Redesigning a minibinder against a DUF4180 protein

The target was a DUF4180 domain-containing protein from Alphaproteobacteria, possibly a single domain of it. All structures and binding effects described here are computed predictions, not measurements.

Target sequence: MTHLETLHDTPVLVFEAEGPKLDEHSVNDVLSEAWSADATWLAIPLERLAPGFLDLKTRMAGEVIQKFTNYRVGVAFVGDVTPWTGASTSLRDFVRESNRGRAVWFVLDRAEFEARLADTCASAT

Starting 67-residue minibinder: SKKELKRKIRRIIVRIFFILQERFGDNKEIYRRLLRLLMEIAREIFGDESALTRQLFRFYYQFPFQQ

Co-folded model of the target and the binder:
């Protein structure tokens, strides 16, 4: 289940917690839905991530994020990632570096996503 | 409405594009020919400046004529 919202003049496809899991096999369905809705950003709660997504050894996150990048779609993973970053220094570094960029964010909640989006929108304007 | 029709057509074009990526990605010649056709269709319906047309154009250029 998804719905389209406009946040700070940015069309965002917002994913509800219930629904198919995101992995390297389902990413094209997600991209198709985003482009069909004319959305440029995705907000995806951690509940929608397939098992192993936040385990870098599976290469799942890398492959999925590369697809979003190739298709010019920003993505925010929404939820508390500390259970995973506390157990993996590599993931913690990945999350930190992603959050320094403009296209892939790991945010605690909707409010943090909106704040980051507002800053990005203001800078681009 | 005309707005609804364009929205439905955009969904169809996007679906076709992802089928092309999946089914013909290994055959660059067929892929490029079909992508060009899809891009021309999007241009006719949505114009050169539409986001969909520009994205299809970008993917076409990312697979330039091979040596």
């Amino acid at each position: 289940m998804t719905h389209l919202e406009t946040l700070h003049d940015t069309p965002v496809l917002v994913f509800e917690a219930e629904g198919p899991k995101l992995d390297e096999h389902s990413v094209n369905d997600v991209l198709s839905e985003a482009w069909s809705a004319d959305a440029t950003w995705l907000a995806i709660p951690l509940e929608r991530l397939a098992p192993g997504f936040l385990d870098l050894k599976t290469r799942m996150a890398g492959e999925v994020i590369q697809k979003f990048t190739n298709y010019r779609v920003g993505v925010a993973f929404v939820g508390d990632v500390t259970p995973w970053t506390g157990a993996s220094t590599s993931l913690r570094d990945f999350v930190r570096e992603s959050n320094r960029g403009r296209a892939v964010w790991f945010v605690l909640d909707r409010a943090e996503f909106e704040a980051r989006l507002a800053d990005t929108c203001a800078s681009a304007t | 409405s005309k707005k609804e029709l364009k929205r439905k057509i955009r969904r169809i074009i996007v679906r076709i594009f992802f089928i092309l990526q999946e089914r013909f990605g290994d055959n660059k010649e067929i892929y490029r020919r079909l992508l060009r056709l899809l891009m021309e269709i999007a241009r006719e319906i949505f114009g050169d400046e539409s986001a969909l047309t520009r994205q299809l154009f970008r993917f076409y250029y990312q697979f330039p004529f091979q040596q």

The starting design met the target with its first and third helices. On binder helix 1, Arg11 lay against the target's Ser36, Val14 against Ser32 and Trp35, and Phe17 against Trp35 and Tyr71. Phe18 covered the target's Asn28, Leu31, Ser32 and Tyr71, while Gln21 hydrogen-bonded to Tyr71. On binder helix 3, Gln55 touched the target's Trp35 and Arg72, and Phe59 touched Trp35 and Tyr71. The binder's Arg58 hydrogen-bonded to the backbone of the target's Asn70 and sat beside the like-charged Arg72.

Round 1. F17W/A51L/R58L/F59W was predicted to weaken binding greatly relative to the working design, at this point the starting sequence. The variant could not be placed with confidence. Both binder phenylalanines beside the target's Trp35 and Tyr71 had become bulkier, and Leu58 could not make arginine's hydrogen bond. Crowding was plausible, but no single substitution could be blamed.

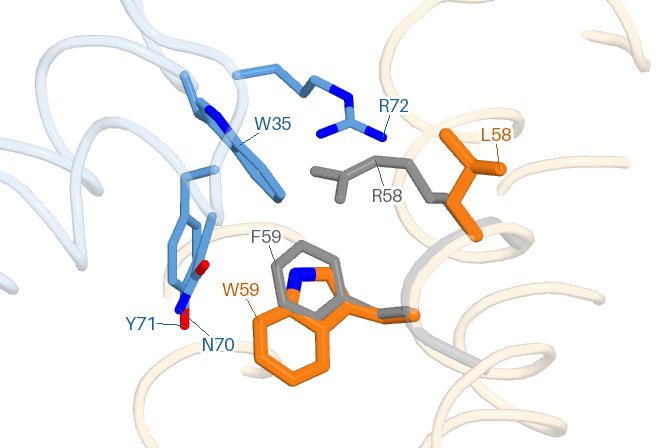
R58L and F59W overlaid on the earlier pose near the target's Trp35, Asn70, Tyr71 and Arg72, with old side chains gray, new ones orange and target residues blue. Only one of the repeated predictions is pictured each time, with dashes for its possible hydrogen bonds; a bond that most other predictions lack is treated as absent in the text.

Round 2. The F18M variant's modelled grip was looser than before. The binder's Phe18 had spanned the target's Asn28, Leu31, Ser32 and Tyr71, and with methionine no dependable pose emerged. In this background, the flexible chain may have steadied the interface less well than a ring.

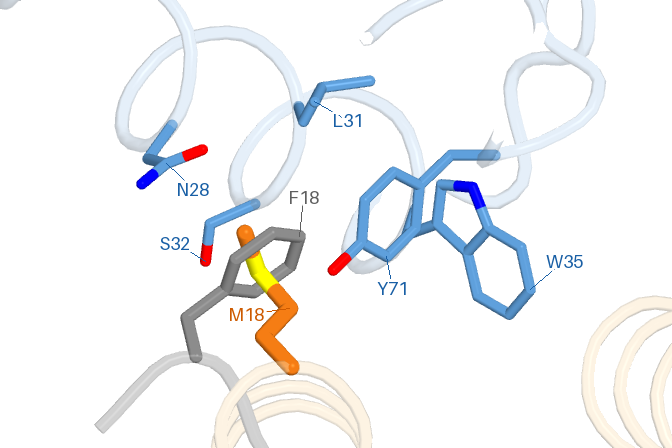
F18M beside the target's Asn28, Leu31, Ser32, Trp35 and Tyr71.

Round 3. According to the model, F17L/Q55W likely diminished binding severely. It removed the binder's ring beside the target's Trp35 and Tyr71, and put a large one where Gln55 had met Trp35 and Arg72. The pose became uncertain, and either change could have been responsible.

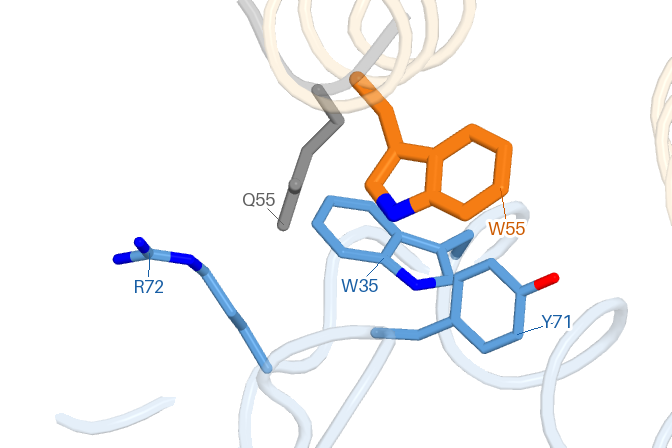
Q55W near the target's Trp35, Tyr71 and Arg72.

Round 4. Set against the working design, R10Y/F17Y/F18S/Q21K was expected to bind far more weakly. No reliable arrangement was found. Serine offered little of the surface that the binder's Phe18 had laid on the target, and the glutamine bonded to the target's Tyr71 was gone, though the four effects could not be separated.

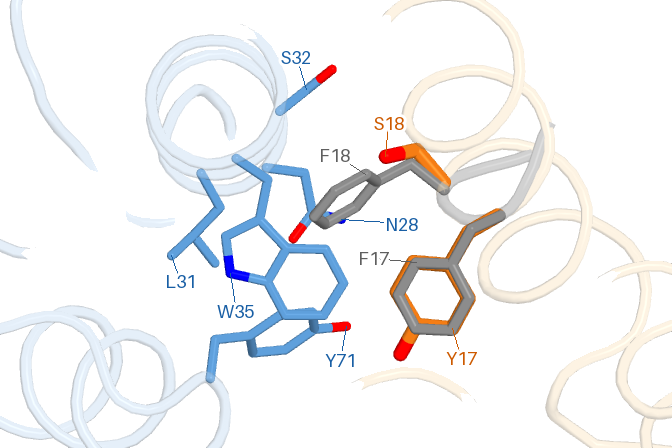
F18S and F17Y overlaid on the earlier pose, with the target's Leu31, Ser32, Trp35 and Tyr71.

Round 5. The Q55R variant was predicted to associate with the target much more readily. Like the glutamine, the binder's Arg55 rested on the target's Trp35, but it also hydrogen-bonded to the backbones of Ala39 and Arg72. Arginine's length and multiple donor groups probably suited these loop carbonyls. Elsewhere, the binder's Arg10 gained contact with Asp38, while Phe18 left Asn28 and Arg58 lost its bond to Asn70. Q55R entered the working design.

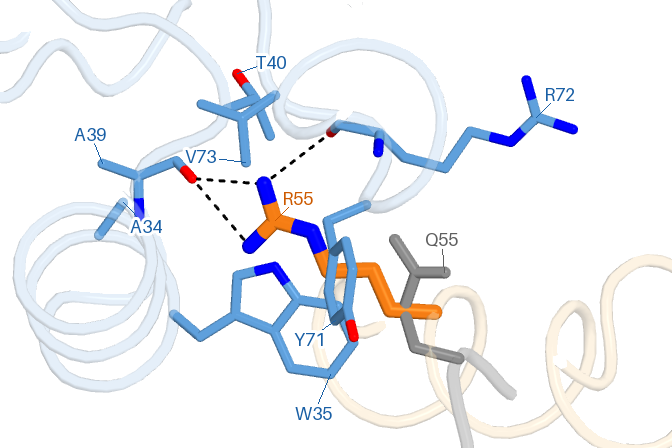
Q55R among the target's Trp35, Ala39, Thr40 and Arg72.

Round 6. V14E/F18V/Q21R/F59E came out as a probable major impairment in the model. The binder's Val14 and Phe59 had both lain against the target's Trp35, and now both were charged, while position 18 had shrunk. Acids are poor partners for a nonpolar ring face, which may partly explain why no trustworthy pose remained.

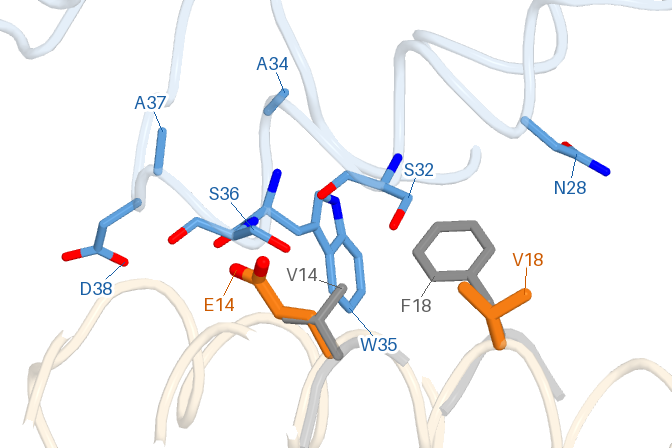
F18V and V14E overlaid on the earlier pose near the target's Asn28, Ser32, Trp35 and Ser36.

Round 7. With R55F, computed binding fell far below that of the working design. The complex could no longer be modelled with confidence. Phenylalanine cannot donate the hydrogen bonds that the binder's Arg55 had made to the target's Ala39 and Arg72 backbones, suggesting that this position needed polar reach more than bulk.

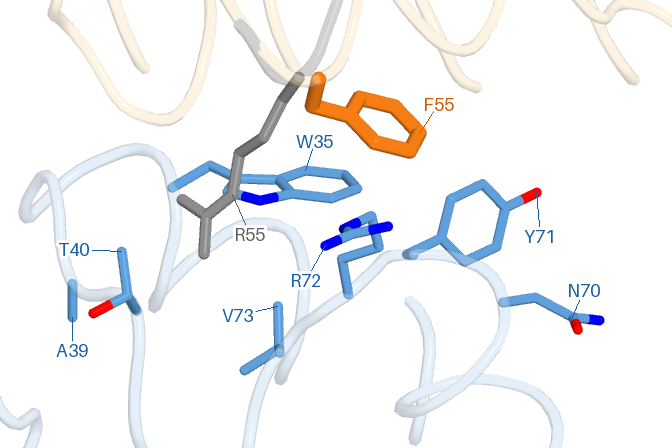
R55F near the target's Trp35, Ala39, Thr40 and Arg72.

Round 8. A51V gave a tighter predicted grip than before. The binder's Ala51, on helix 3, had only grazed the target's Asp38 and Thr40, whereas valine settled against Thr40. Its two extra methyl groups probably filled a small gap at the edge of the interface. The substitution was kept.

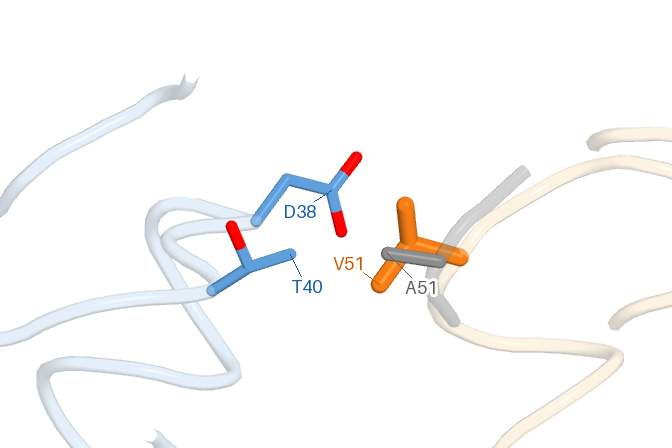
A51V beside the target's Asp38 and Thr40.

Round 9. The model indicated that F18M/F24Y likely enhanced binding. The binder's Met18 kept contact with the target's Leu31, Ser32 and Tyr71, traded Trp35 for Asn28, and made a hydrogen bond to Tyr71 involving the backbone. Position 24 had no lasting target contact before or after. The binder's Glu22 gained a salt bridge to Lys67 and a hydrogen bond to Tyr71, and Val51 reached Asp38. Meanwhile, Gln21 lost its bond to Tyr71, and Arg10 lost its bond to Ser36 and its packing on Asp38. Since F18M alone had fared worse in round 2, the difference could have come from Tyr24 or from the substitutions adopted in between. Both changes were carried forward.

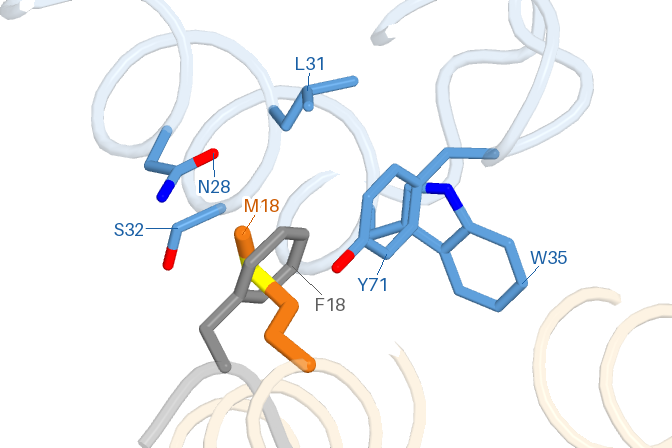
F18M with the target's Asn28, Leu31, Ser32, Trp35 and Tyr71.

Round 10. The L37R variant and the working design were predicted to bind about equally. Position 37, on binder helix 2, made no persistent contact with the target as either residue, which probably explained the indifference. Leucine stayed.

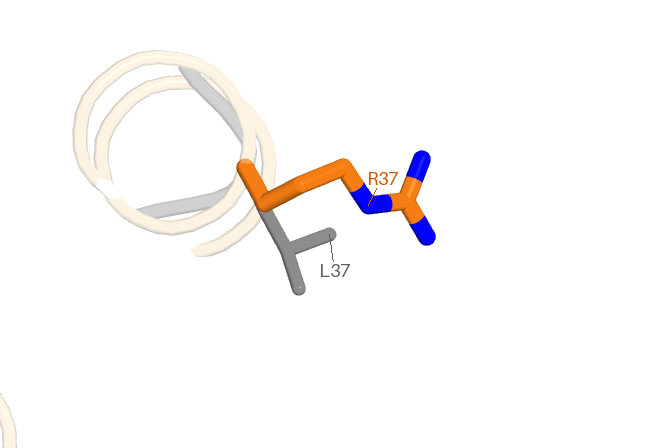
L37R, with no target residue close enough to be drawn.

Round 11. The F17I/E22N/L52K/F59Y variant was expected to associate far less readily. Its position on the target was unresolved. It had altered three binder residues touching the target's Trp35, one to a charged lysine, and removed the acid paired with Lys67. Any of these could have contributed.

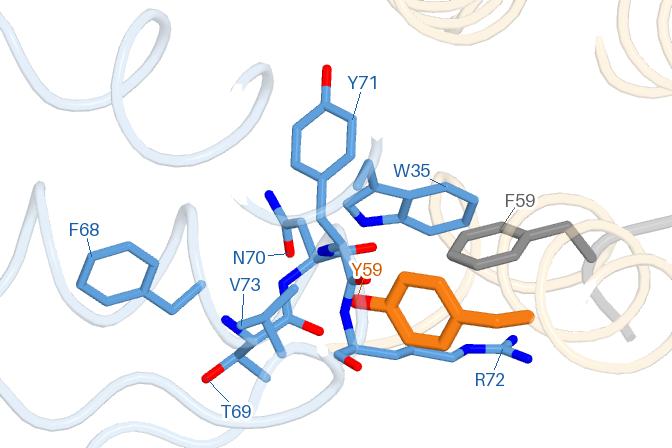
F59Y overlaid on the earlier pose near the target's Trp35, Asn70, Tyr71 and Arg72.

Round 12. R10K/R11P/Q21Y/Q62E was a probable improvement, by the prediction. The binder's Lys10 kept the salt bridge to the target's Asp38 and added a hydrogen bond to the Ser36 backbone. Tyr21 spread over Asn70 as well as Tyr71, and Glu62 turned a hydrogen bond with Arg72 into a salt bridge. The binder's Leu56 also came against Trp35. Pro11, like the arginine before it, only brushed Ser36, and proline usually strains a helix, so it may simply have been tolerated. All four joined the working design, with the credit undivided.

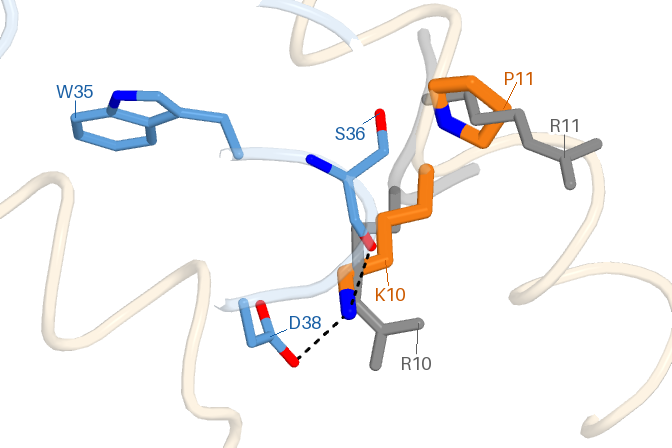
R10K and R11P near the target's Trp35, Ser36 and Asp38.

Round 13. F17K sharply weakened predicted binding. The binder's Phe17 had touched both of the target's aromatics, but lysine kept only Tyr71 and lost Trp35. The binder also lost the Glu22 bond to Tyr71, the Arg55 contact with Thr40 and the Leu56 contact with Trp35. A charged, flexible chain seemed a poor fit for this nonpolar spot.

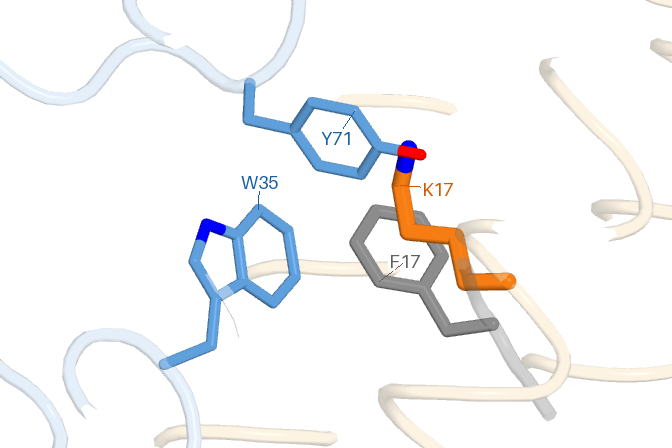
F17K beside the target's Trp35 and Tyr71.

Round 14. With F17M, the computed grip was looser than the working design's. Methionine still reached the target's Trp35 and Tyr71, but the binder's Leu52 and Leu56 both came away from Trp35. Nonpolar character apparently recovered only part of what the flat, rigid ring supplied.

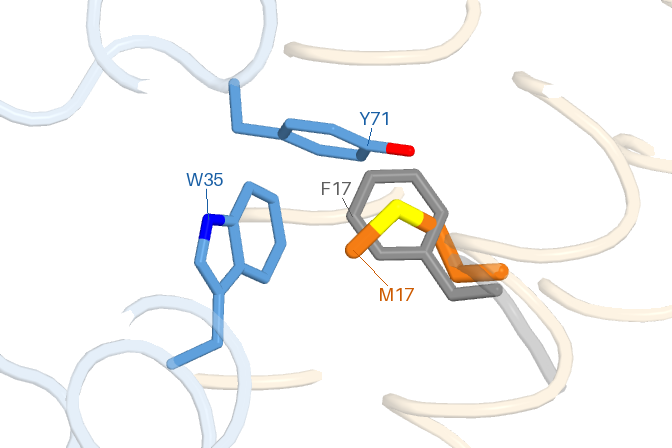
F17M beside the target's Trp35 and Tyr71.

Round 15. Y21S likely diminished binding, the model suggested. The binder's Tyr21 had covered the target's Asn70 and Tyr71, while serine touched only Tyr71. This implied that the ring's broad surface was useful, although it did not establish how much of round 12's gain was due to it.

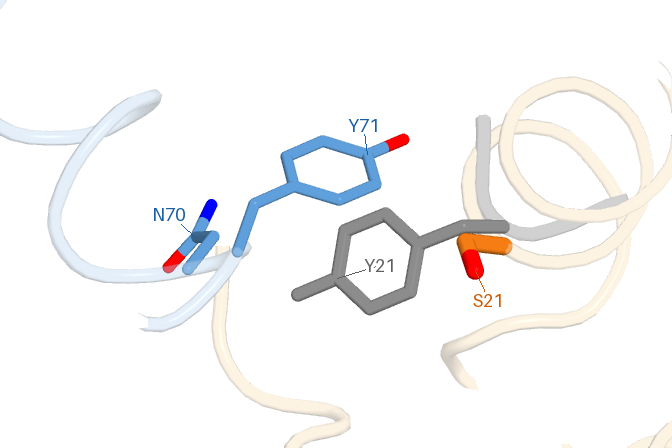
Y21S next to the target's Asn70 and Tyr71.

Round 16. Compared with the working design, F59V was predicted to bind much more weakly. The binder's Phe59 had bridged the target's Trp35, Tyr71 and Arg72, and valine retained only Trp35. Though also hydrophobic, it was presumably too short to span all three.

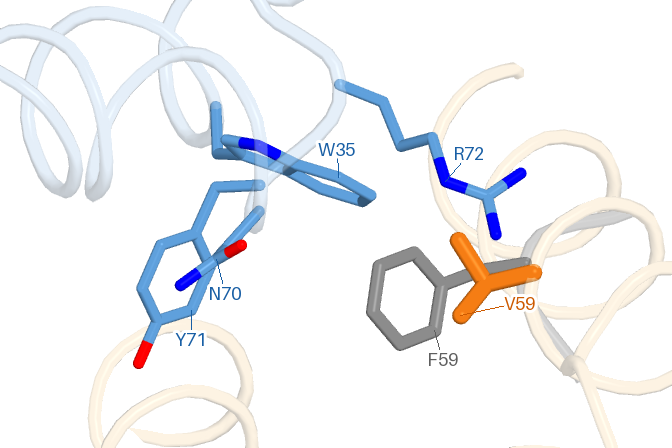
F59V near the target's Trp35, Asn70, Tyr71 and Arg72.

Round 17. The K3E/F17M variant associated less readily in the model. Binder position 3 had no regular target contact either way, and Met17 again touched the target's Trp35 and Tyr71. The binder's Arg15 gained a salt bridge to Asp29, while Glu62 lost its own to Arg72. The leucine contacts lost in round 14 were not lost here, so the missing ring seemed the likelier common cause.

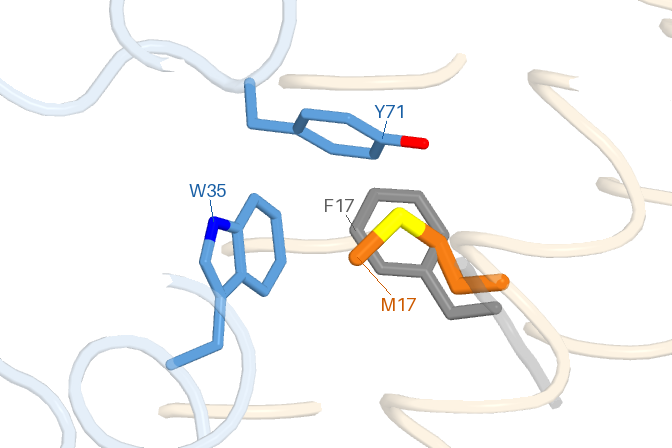
F17M, from the paired substitution, with the target's Trp35 and Tyr71.

Round 18. F17Y was computed to be a probable impairment. Tyrosine preserved the contacts with the target's Trp35 and Tyr71, but the binder's Lys10 lost its hydrogen bond to Ser36 and Leu56 lost touch with Trp35. The added hydroxyl may have been awkward to accommodate in a close nonpolar fit. Phenylalanine stayed.

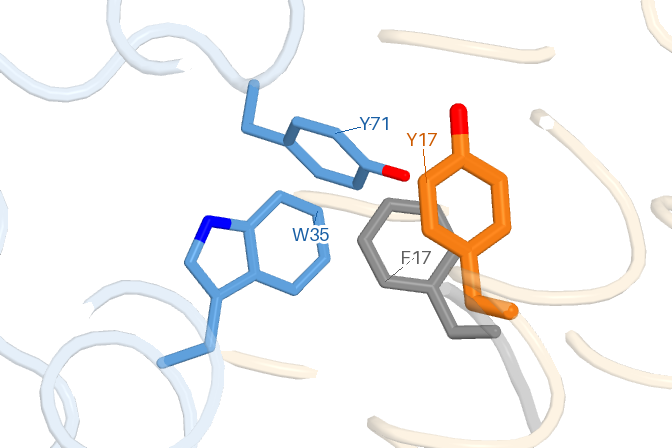
F17Y beside the target's Trp35 and Tyr71.

The best design overall was the one from round 12, carrying R10K/R11P/F18M/Q21Y/F24Y/A51V/Q55R/Q62E. It was predicted to bind far better than the start, and its interface was modelled with confidence.

Final sequence: SKKELKRKIKPIIVRIFMILYERYGDNKEIYRRLLRLLMEIAREIFGDESVLTRRLFRFYYEFPFQQ

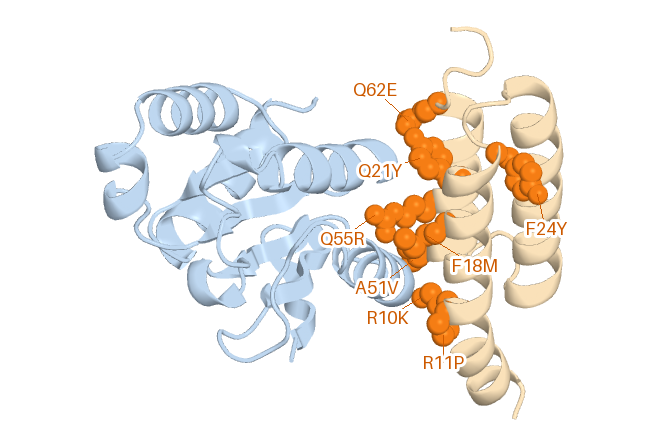
The final complex, with the target pale blue, the binder pale orange and side chains that differ from the start as orange spheres.

The predictions favored a binder that enclosed the target's Trp35 and Tyr71 in nonpolar side chains. Phenylalanines at binder positions 17 and 59 touched both rings, with Val14, Leu52 and Leu56 completing the cover on Trp35. Position 55 favored arginine, which could lie on Trp35 while hydrogen-bonding to loop backbone. Valine beat alanine at 51, tyrosine beat serine at 21, and methionine at 18 appeared to depend on its context. Around the rim, the best design paired opposite charges: the binder's Lys10, Glu22 and Glu62 with the target's Asp38, Lys67 and Arg72, respectively, though none was tested alone. The predictions argued against replacing Phe17, even with methionine or tyrosine, and against shrinking Phe59, putting an aromatic ring at 55 or bringing charge into the nonpolar cluster.